# Nanobody substitutions against a HigA family antidote protein

The target is a HigA family addiction module antidote protein from a Verrucomicrobiota bacterium, possibly a single domain of it.

Target sequence: MNPTASRIHPGIILRTEFFEPMAITQLAAAKATGIPQSRLSEILAGRRSITPDTAARLGRYFRVDPRNWLNLQVAFDLWKLEQASGRQLNRDVKPLVAA

Starting nanobody, numbered sequentially along the chain: QVQLQESGGGLVQAGGSLRLSCATSTHLSSIRQAAWFRQAPGKEREFVAVLFIRYDFADYANSVKNRFTISRDNAKNTVYLQMNSLKPEDTAVYYCAARLRGGVNLRNFPSDNWGQGTQVTVSS

Predicted complex (target, then binder):
């Protein structure tokens, strides 16, 4: 079974499926989107989250629904949380029981 | 180069559903993106959906969001388009397309990697 998108930081998907195949440099994209180049670099390396502002800028640039970037980021964050803390969360939080 | 064959089109009432299939001549792992486009008579071909095979990442045209779902079955080397809540304006010939290499433009796939199309007709 292939890994799901939830296990991959969305910046990696941006790098491998958009920047690299289209031969877009980080400098060119930063200039065109107004995203600081250092922030874009960290996102593409998988070290920084995609915010709504960044998603909106990338969505316009690539003509992709900005919600796609945010959904991928949320899915990754939740997956990462489950790996790090899932058992503790199960111990700490019990499902609501109907009266 | 990949050969693509669409199937599953037909006549359906508004509000109905259809699932289109796109059989590929190669293992899906050799495909970077698979996409569906459609063309109504007298209109330009328009983007419907794209699936980035490696990541199961999908994107859709605004007109079909939340109604259509692109998916795949690796064992059958097949890509699907599940179309729900169909409207008369969804009437078109639907084409499957694939990209085997880099270069990403959700609006434009290389013309040599397209199927022959399958007709979808939605009656009111």
């Amino acid at each position: 079974m292939n890994p799901t998108a939830s296990r991959i930081h969305p910046g990696i998907i941006l790098r491998t499926e958009f920047f690299e195949p289209m031969a877009i440099t980080q400098l060119a994209a930063a200039k065109a989107t107004g995203i600081p180049q250092s922030r874009l670099s960290e996102i593409l390396a998988g070290r920084r989250s995609i915010t709504p502002d960044t998603a909106a800028r990338l969505g316009r640039y690539f003509r992709v629904d900005p919600r796609n970037w945010l959904n991928l980021q949320v899915a990754f964050d939740l997956w990462k949380l489950e790996q790090a803390s899932g058992r503790q969360l199960n111990r700490d939080v019990k499902p609501l029981v109907a009266a | 180069q990949v050969q693509l064959q669409e199937s599953g089109g037909g006549l359906v009432q508004a509000g109905g559903s259809l699932r289109l299939s796109c059989a590929t001549s190669t293992h899906l792992s050799s495909i970077r993106q698979a996409a569906w486009f459609r063309q109504a008579p007298g209109k330009e071909r328009e983007f419907v959906a794209v699936l980035f095979i490696r990541y199961d990442f999908a994107d859709y045209a605004n007109s079909v969001k939340n109604r259509f779902t692109i998916s795949r079955d690796n064992a059958k080397n097949t890509v699907y388009l599940q179309m729900n809540s169909l409207k008369p304006e969804d009437t078109a010939v639907y084409y499957c397309a694939a990209r085997l290499r880099g270069g990403v433009n959700l609006r434009n796939f290389p013309s040599d990697n397209w199927g022959q199309g399958t007709q979808v007709t939605v009656s009111s």

All structures and binding effects here are computed, not measured.

## The CDR2 aromatic residues

Step 1. Does p.Tyr55Ser make the starting nanobody a better or a worse binder?

Prediction: A worse binder. Tyr55, in CDR2, lies against the target's Ile8, Ile13 and Glu17 and hydrogen-bonds to its Thr16. With serine, no reliable binding mode emerges, probably because so short a side chain cannot cover the isoleucines. The starting design remains the running best.

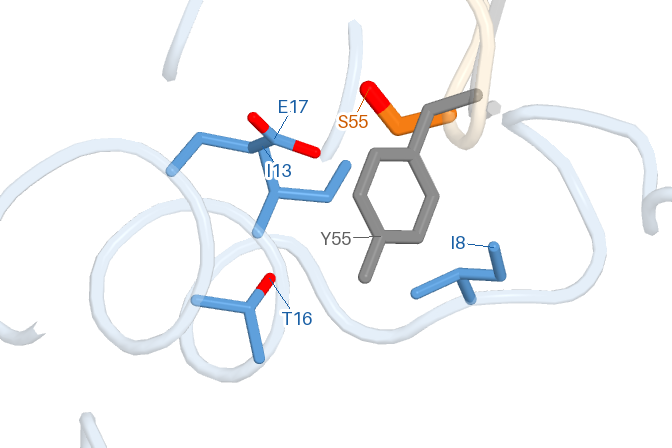
Position 55 with p.Tyr55Ser, showing the old side chain in gray, the new in orange, and target residues Ile8, Ile13, Thr16 and Glu17 in blue. These views use one predicted model apiece and draw its polar contacts as dashes; the text follows the consensus of the predictions, so the two can differ.

Step 2. How does p.Tyr55Ile with p.Phe57Val affect binding?

Prediction: Unfavourably; binding suffers. The binder's Phe57 covers the target's Ile13, Phe18, Asn68 and Leu72. Both replacements are hydrophobic but lack a broad ring, and the complex cannot be placed with confidence. Greasiness alone seems insufficient, and the pair is dropped.

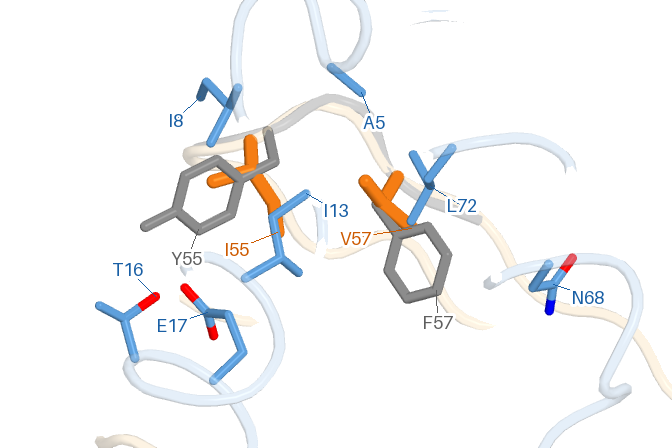
p.Tyr55Ile and p.Phe57Val overlaid on the earlier pose, near target Ile8, Ile13, Glu17 and Leu72.

## CDR3 and its partner loops

Step 3. What is the binding outcome of p.Ala58Thr with p.Leu106Val?

Prediction: An improvement. In CDR2, Ala58 only grazes the target's Asn68, whereas Thr58 hydrogen-bonds to it through the backbone. In CDR3, Leu106 has no lasting contact, while Val106 brushes the target's Phe18, Met22 and Phe62. The binder's Phe57 gains packing on target Val64 and Trp69, though Tyr55 loses its hydrogen bond. Neither substitution can be credited alone, and both enter the running best.

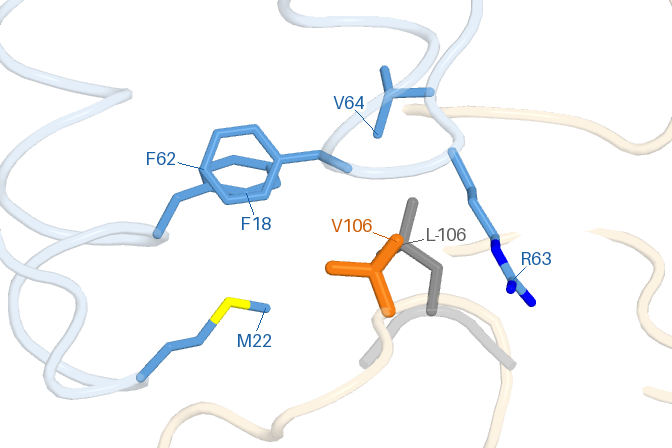
p.Leu106Val beside target Phe18, Met22, Phe62 and Val64.

Step 4. Does p.Asn105Gly weaken binding?

Prediction: No, it strengthens it greatly. Both residues merely skim the target's Met22, so the contact changes lie elsewhere. The binder's Val106 now packs against target Val64, and its Arg54 against Glu17, while its Arg32 loses a salt bridge to Glu17. Glycine's backbone freedom may let CDR3 settle more closely. Gly105 joins the running best.

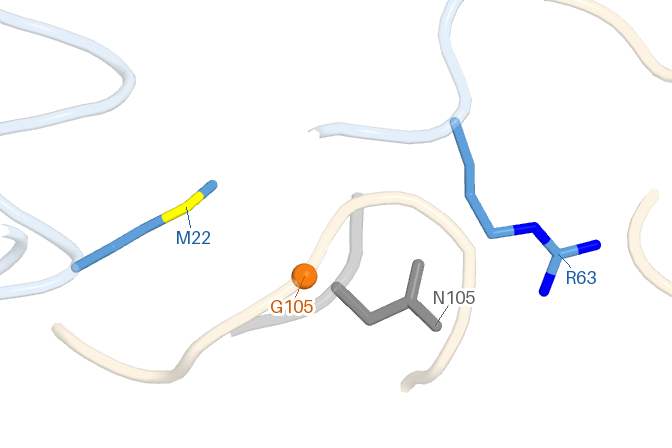
p.Asn105Gly near target Met22 and Arg63.

Step 5. True or false: p.Arg107Tyr would cost the binder some of its binding.

Prediction: True, much binding is lost. Arg107, in CDR3, rests against the target's Arg63 and hydrogen-bonds to its backbone, despite their like charges. Tyrosine removes that charge pairing, yet yields no dependable pose. Arginine's long, flexible side chain may matter more than the repulsion, and it stays.

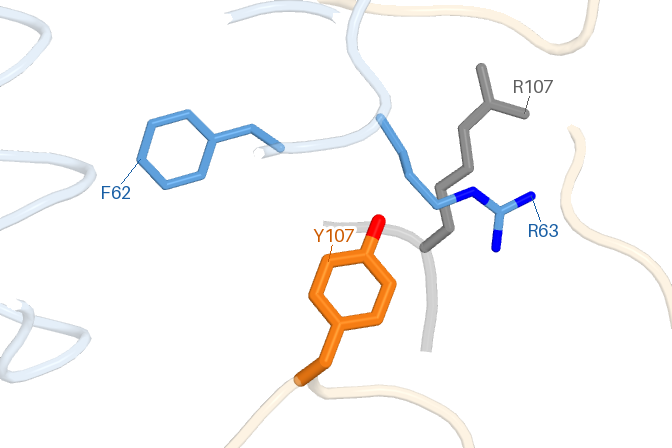
p.Arg107Tyr overlaid on the earlier pose, beside target Phe62 and Arg63.

Step 6. Does p.Gln33Val with p.Arg107Tyr weaken the interaction?

Prediction: Yes, severely. Gln33, in CDR1, has only glancing contact with the target's Met22, and the variant finds no convincing placement. Tyr107 alone already causes a large predicted loss, so this says little about Val33. Neither is kept.

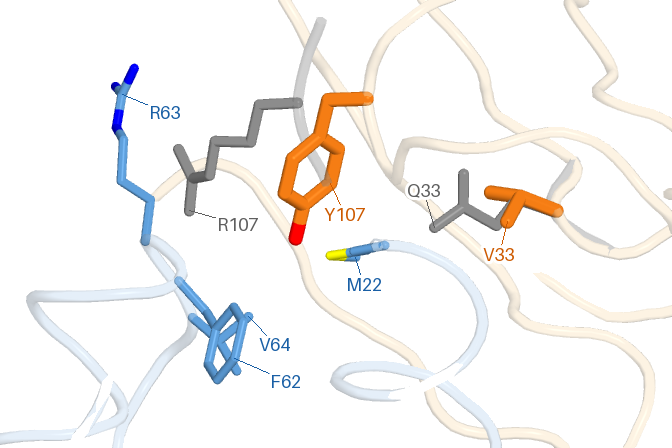
p.Arg107Tyr and p.Gln33Val overlaid on the earlier pose, with target Met22, Phe62, Arg63 and Val64.

Step 7. Is the binder better or worse with p.Pro110Phe?

Prediction: Much worse. Pro110, in CDR3, makes no persistent contact with the target, yet phenylalanine leaves the pose uncertain. Contacts do not explain this; proline's rigid ring may help shape the loop. Proline is retained.

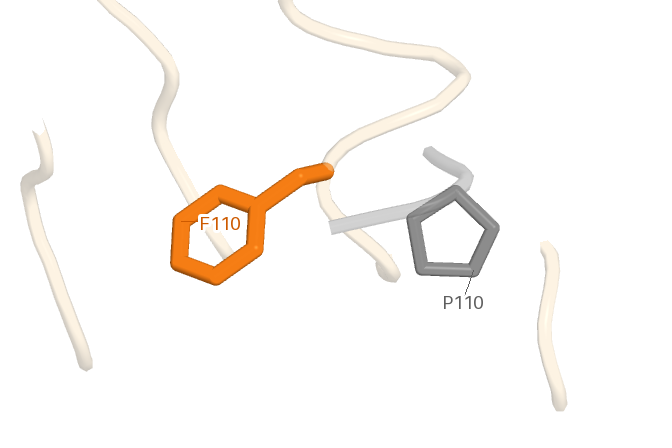
p.Pro110Phe overlaid on the earlier pose, with no target residue close enough to draw.

Step 8. What effect does p.Val104Gly with p.Arg107Tyr have on binding?

Prediction: A strongly unfavourable one. Gly104 skims the target's Pro21 and Met22, where Val104 skims only Met22, and Tyr107 keeps both the packing and the backbone hydrogen bond at target Arg63. The binder's Arg32 and Tyr55 gain polar contacts, but Arg32 stops packing on target Pro21 and Arg54 on Glu17. These exchanges do not clearly explain so large a loss, and the pair is set aside.

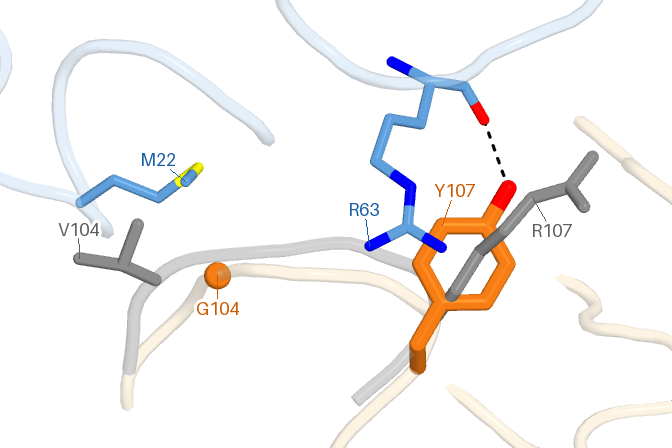
p.Arg107Tyr and p.Val104Gly near target Met22 and Arg63.

Step 9. What happens to binding with p.Gln33Val alone?

Prediction: A reduction. Valine gives up glutamine's faint contact with the target's Met22. The binder's Arg32 gains a hydrogen bond to the backbone of target Thr16, but Arg107 no longer packs against Arg63. Gln33 may support the neighbouring loops indirectly, and it stays.

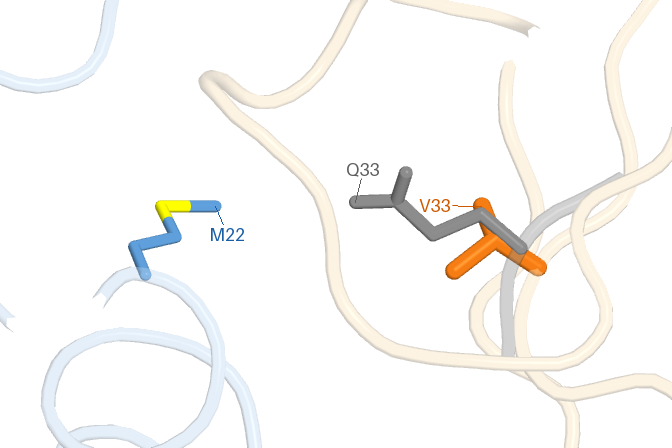
p.Gln33Val near target Met22.

Step 10. Does p.Phe52Leu with p.Gly103Ile weaken binding?

Prediction: Yes, greatly. Phe52, in CDR2, sits against the target's Glu17 and Phe18, while Gly103, in CDR3, lightly meets its Pro21 and Met22. The variant has no trustworthy pose. Losing a ring and adding bulk to the loop could each contribute, and neither change is adopted.

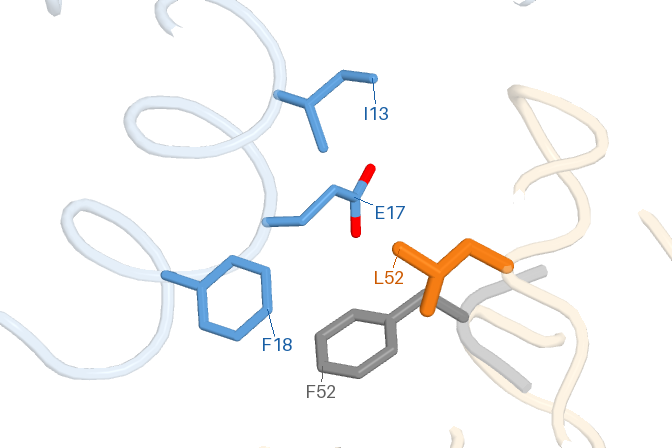
p.Phe52Leu beside target Ile13, Glu17 and Phe18.

Step 11. True or false: p.Thr58Ala with p.Val106Leu would cost binding.

Prediction: True, and the loss is large. This undoes step 3 while keeping Gly105. Ala58 retains the backbone hydrogen bond to the target's Asn68, so that bond does not require threonine. Leu106 packs on target Phe18, Met22 and Phe62, where Val106 packs on Phe18 and Val64. The binder's Tyr55 regains its hydrogen bond, but Arg54 loses its packing on target Glu17. Thr58 and Val106 stay, their separate contributions unresolved.

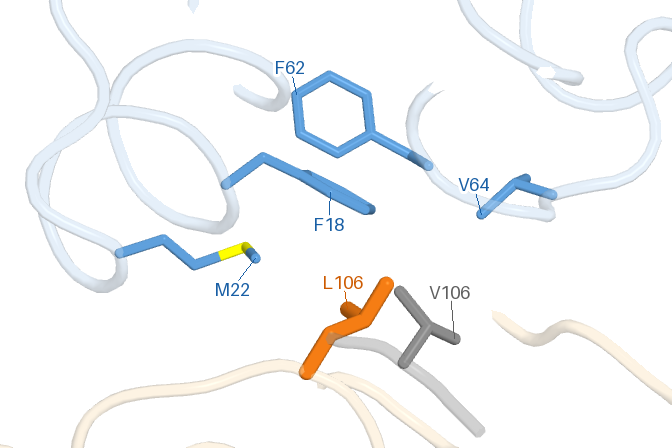
p.Val106Leu among target Phe18, Met22, Phe62 and Val64.

Step 12. Does p.Gly103Asn weaken the interaction between binder and target?

Prediction: Yes, sharply. Asparagine loses glycine's light contact with the target's Pro21 and Met22. The binder's Arg32 recovers its salt bridge to target Glu17, but Val106 loses its packing on Val64 and Asp56 its hydrogen bond to Asn2. A side chain here may distort CDR3, which would also fit step 10. Gly103 remains.

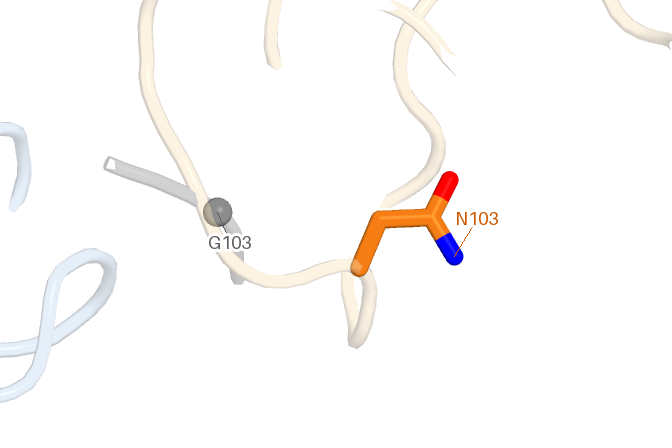
p.Gly103Asn with the old binder overlaid on the new pose, and no target residue close enough to draw.

Step 13. Do p.Gly105Val and p.Arg107His together make a better or a worse binder?

Prediction: A far worse one. Val105 loses the slight contact with the target's Met22, while His107 preserves the packing and backbone hydrogen bond at its Arg63. The binder's Arg32 gains polar contacts, but packing is lost from Val106 on target Phe18, Arg54 on Glu17 and Arg32 on Pro21. Branched valine may restrict the loop, though histidine could also be responsible. Both are discarded.

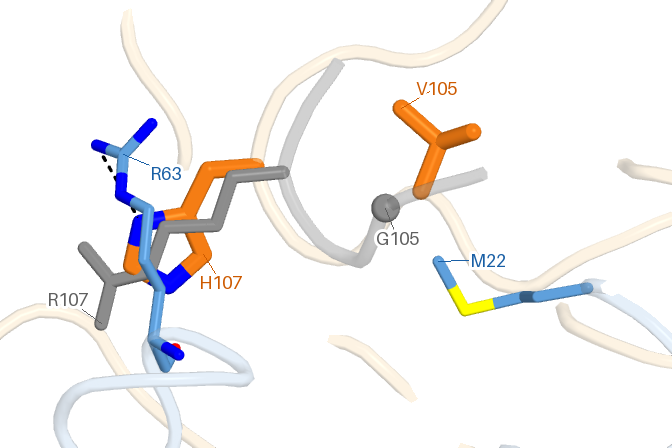
p.Arg107His and p.Gly105Val near target Met22 and Arg63.

## The hydrophobic surface around the target's Phe18

Step 14. How does p.Phe52Leu with p.Phe57Arg affect binding?

Prediction: Very unfavourably. In the running best, Phe57 spans the target's Phe18, Val64, Asn68, Trp69 and Leu72. Arginine would bring a charge to this largely nonpolar patch, while Leu52 removes the other phenylalanine ring against target Phe18. No credible pose results, and both phenylalanines stay.

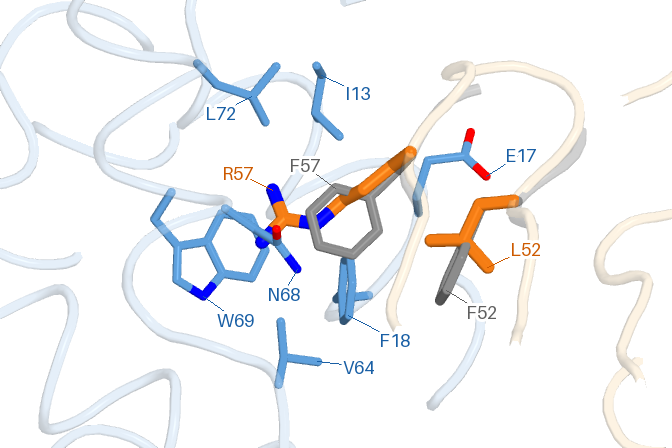
p.Phe57Arg and p.Phe52Leu overlaid on the earlier pose, with target Phe18, Val64, Trp69 and Leu72.

Step 15. What is the binding outcome of p.Tyr55Arg with p.Asp59Ser?

Prediction: A large reduction, with no reliable pose. Arg55 might complement the target's Glu17, but probably suits its Ile8 and Ile13 poorly. Asp59, in CDR2, packs on target Val64 and hydrogen-bonds to Asn68 and the Asp65 backbone, a span that serine may be too short to cover. Neither is carried forward.

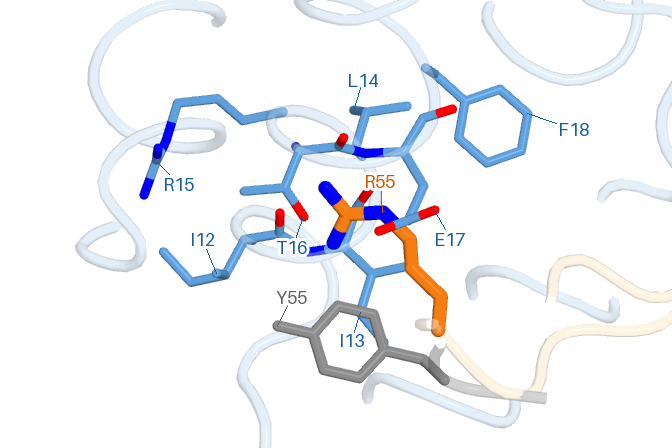
p.Tyr55Arg overlaid on the earlier pose, near target Ile13, Thr16, Glu17 and Phe18.

Step 16. Does p.Phe52Val with p.Phe57Leu weaken binding?

Prediction: Yes, greatly. Both positions remain hydrophobic, yet the binder cannot be confidently positioned. Smaller aliphatic side chains probably leave gaps around the target's Phe18, although the two effects cannot be separated. The running best is unchanged.

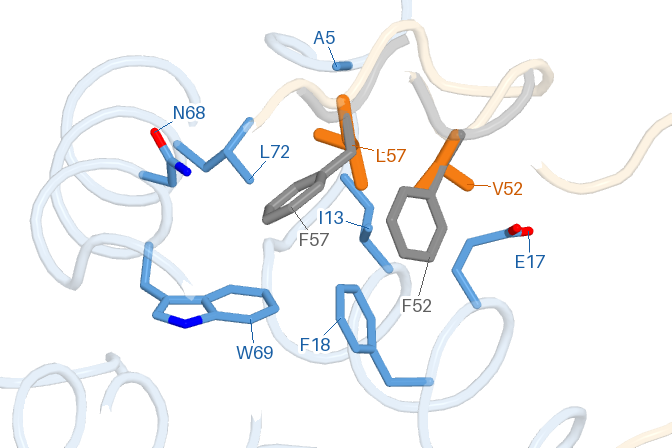
p.Phe57Leu and p.Phe52Val overlaid on the earlier pose, near target Glu17, Phe18, Trp69 and Leu72.

Step 17. True or false: p.Val106Trp would cost some binding.

Prediction: True, binding is lost. Tryptophan keeps valine's contacts with the target's Phe18 and Val64, reaches Met22 and hydrogen-bonds to the Phe62 backbone. The binder's Arg101 also gains a salt bridge to target Glu17. However, Arg54 stops packing on that glutamate and Arg107 on target Arg63, suggesting that the bulky ring displaces other parts of the interface. Valine stays.

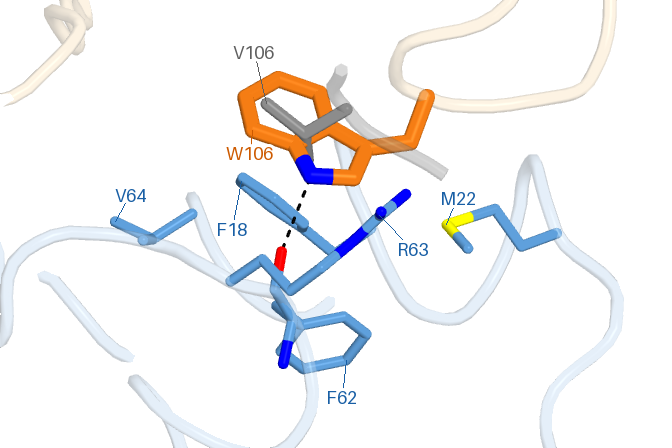
p.Val106Trp among target Phe18, Met22, Phe62 and Val64.

Step 18. Does p.Tyr55Met with p.Val106Ser weaken the interaction?

Prediction: Yes, severely, and the pose is left in doubt. Methionine offers no flat ring to the target's Ile8 and Ile13, and polar serine is probably a poor partner for its Phe18 and Val64. Either could drive the loss, and neither is kept.

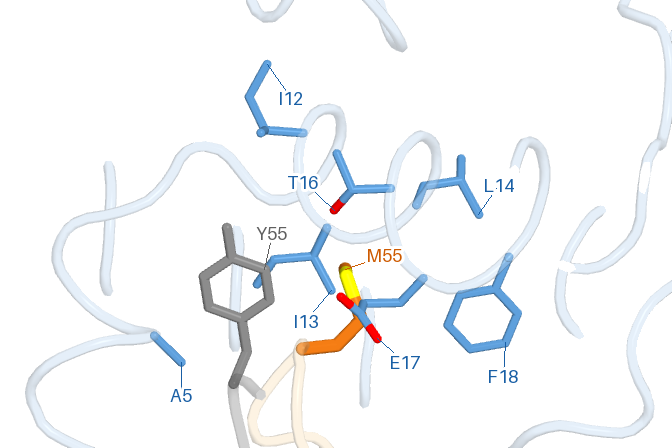
p.Tyr55Met overlaid on the earlier pose, near target Ile13, Thr16, Glu17 and Phe18.

## What this target wants from a binder

The best design overall comes from step 4 and carries p.Ala58Thr, p.Asn105Gly and p.Leu106Val. It is predicted to bind far better than the start, with moderate confidence in the modelled interface.

Its sequence: QVQLQESGGGLVQAGGSLRLSCATSTHLSSIRQAAWFRQAPGKEREFVAVLFIRYDFTDYANSVKNRFTISRDNAKNTVYLQMNSLKPEDTAVYYCAARLRGGVGVRNFPSDNWGQGTQVTVSS

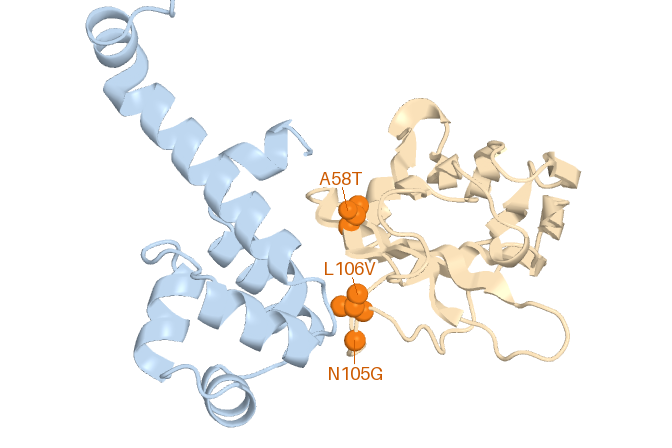
The whole final complex, with the target pale blue, the binder pale orange and the side chains that differ from the start as orange spheres.

The predictions favor an aromatic CDR2: Tyr55 over the target's Ile8 and Ile13, and Phe52 and Phe57 around its Phe18, though the phenylalanines are only ever replaced in paired substitutions. Beside them, the binder's Thr58 and Asp59 hydrogen-bond to target Asn68, Arg54 pairs with Glu17, and framework Lys65 pairs with Asp65.

In CDR3, they favor glycine at 103 and 105, a compact hydrophobic valine at 106 against target Phe18 and Val64, and arginine at 107 against target Arg63. Gln33 and Pro110 also appear worth keeping despite little or no direct contact.

They argue against trading the CDR2 rings for smaller or charged side chains, adding bulk to CDR3, or assuming that an extra hydrogen bond or salt bridge outweighs packing lost elsewhere.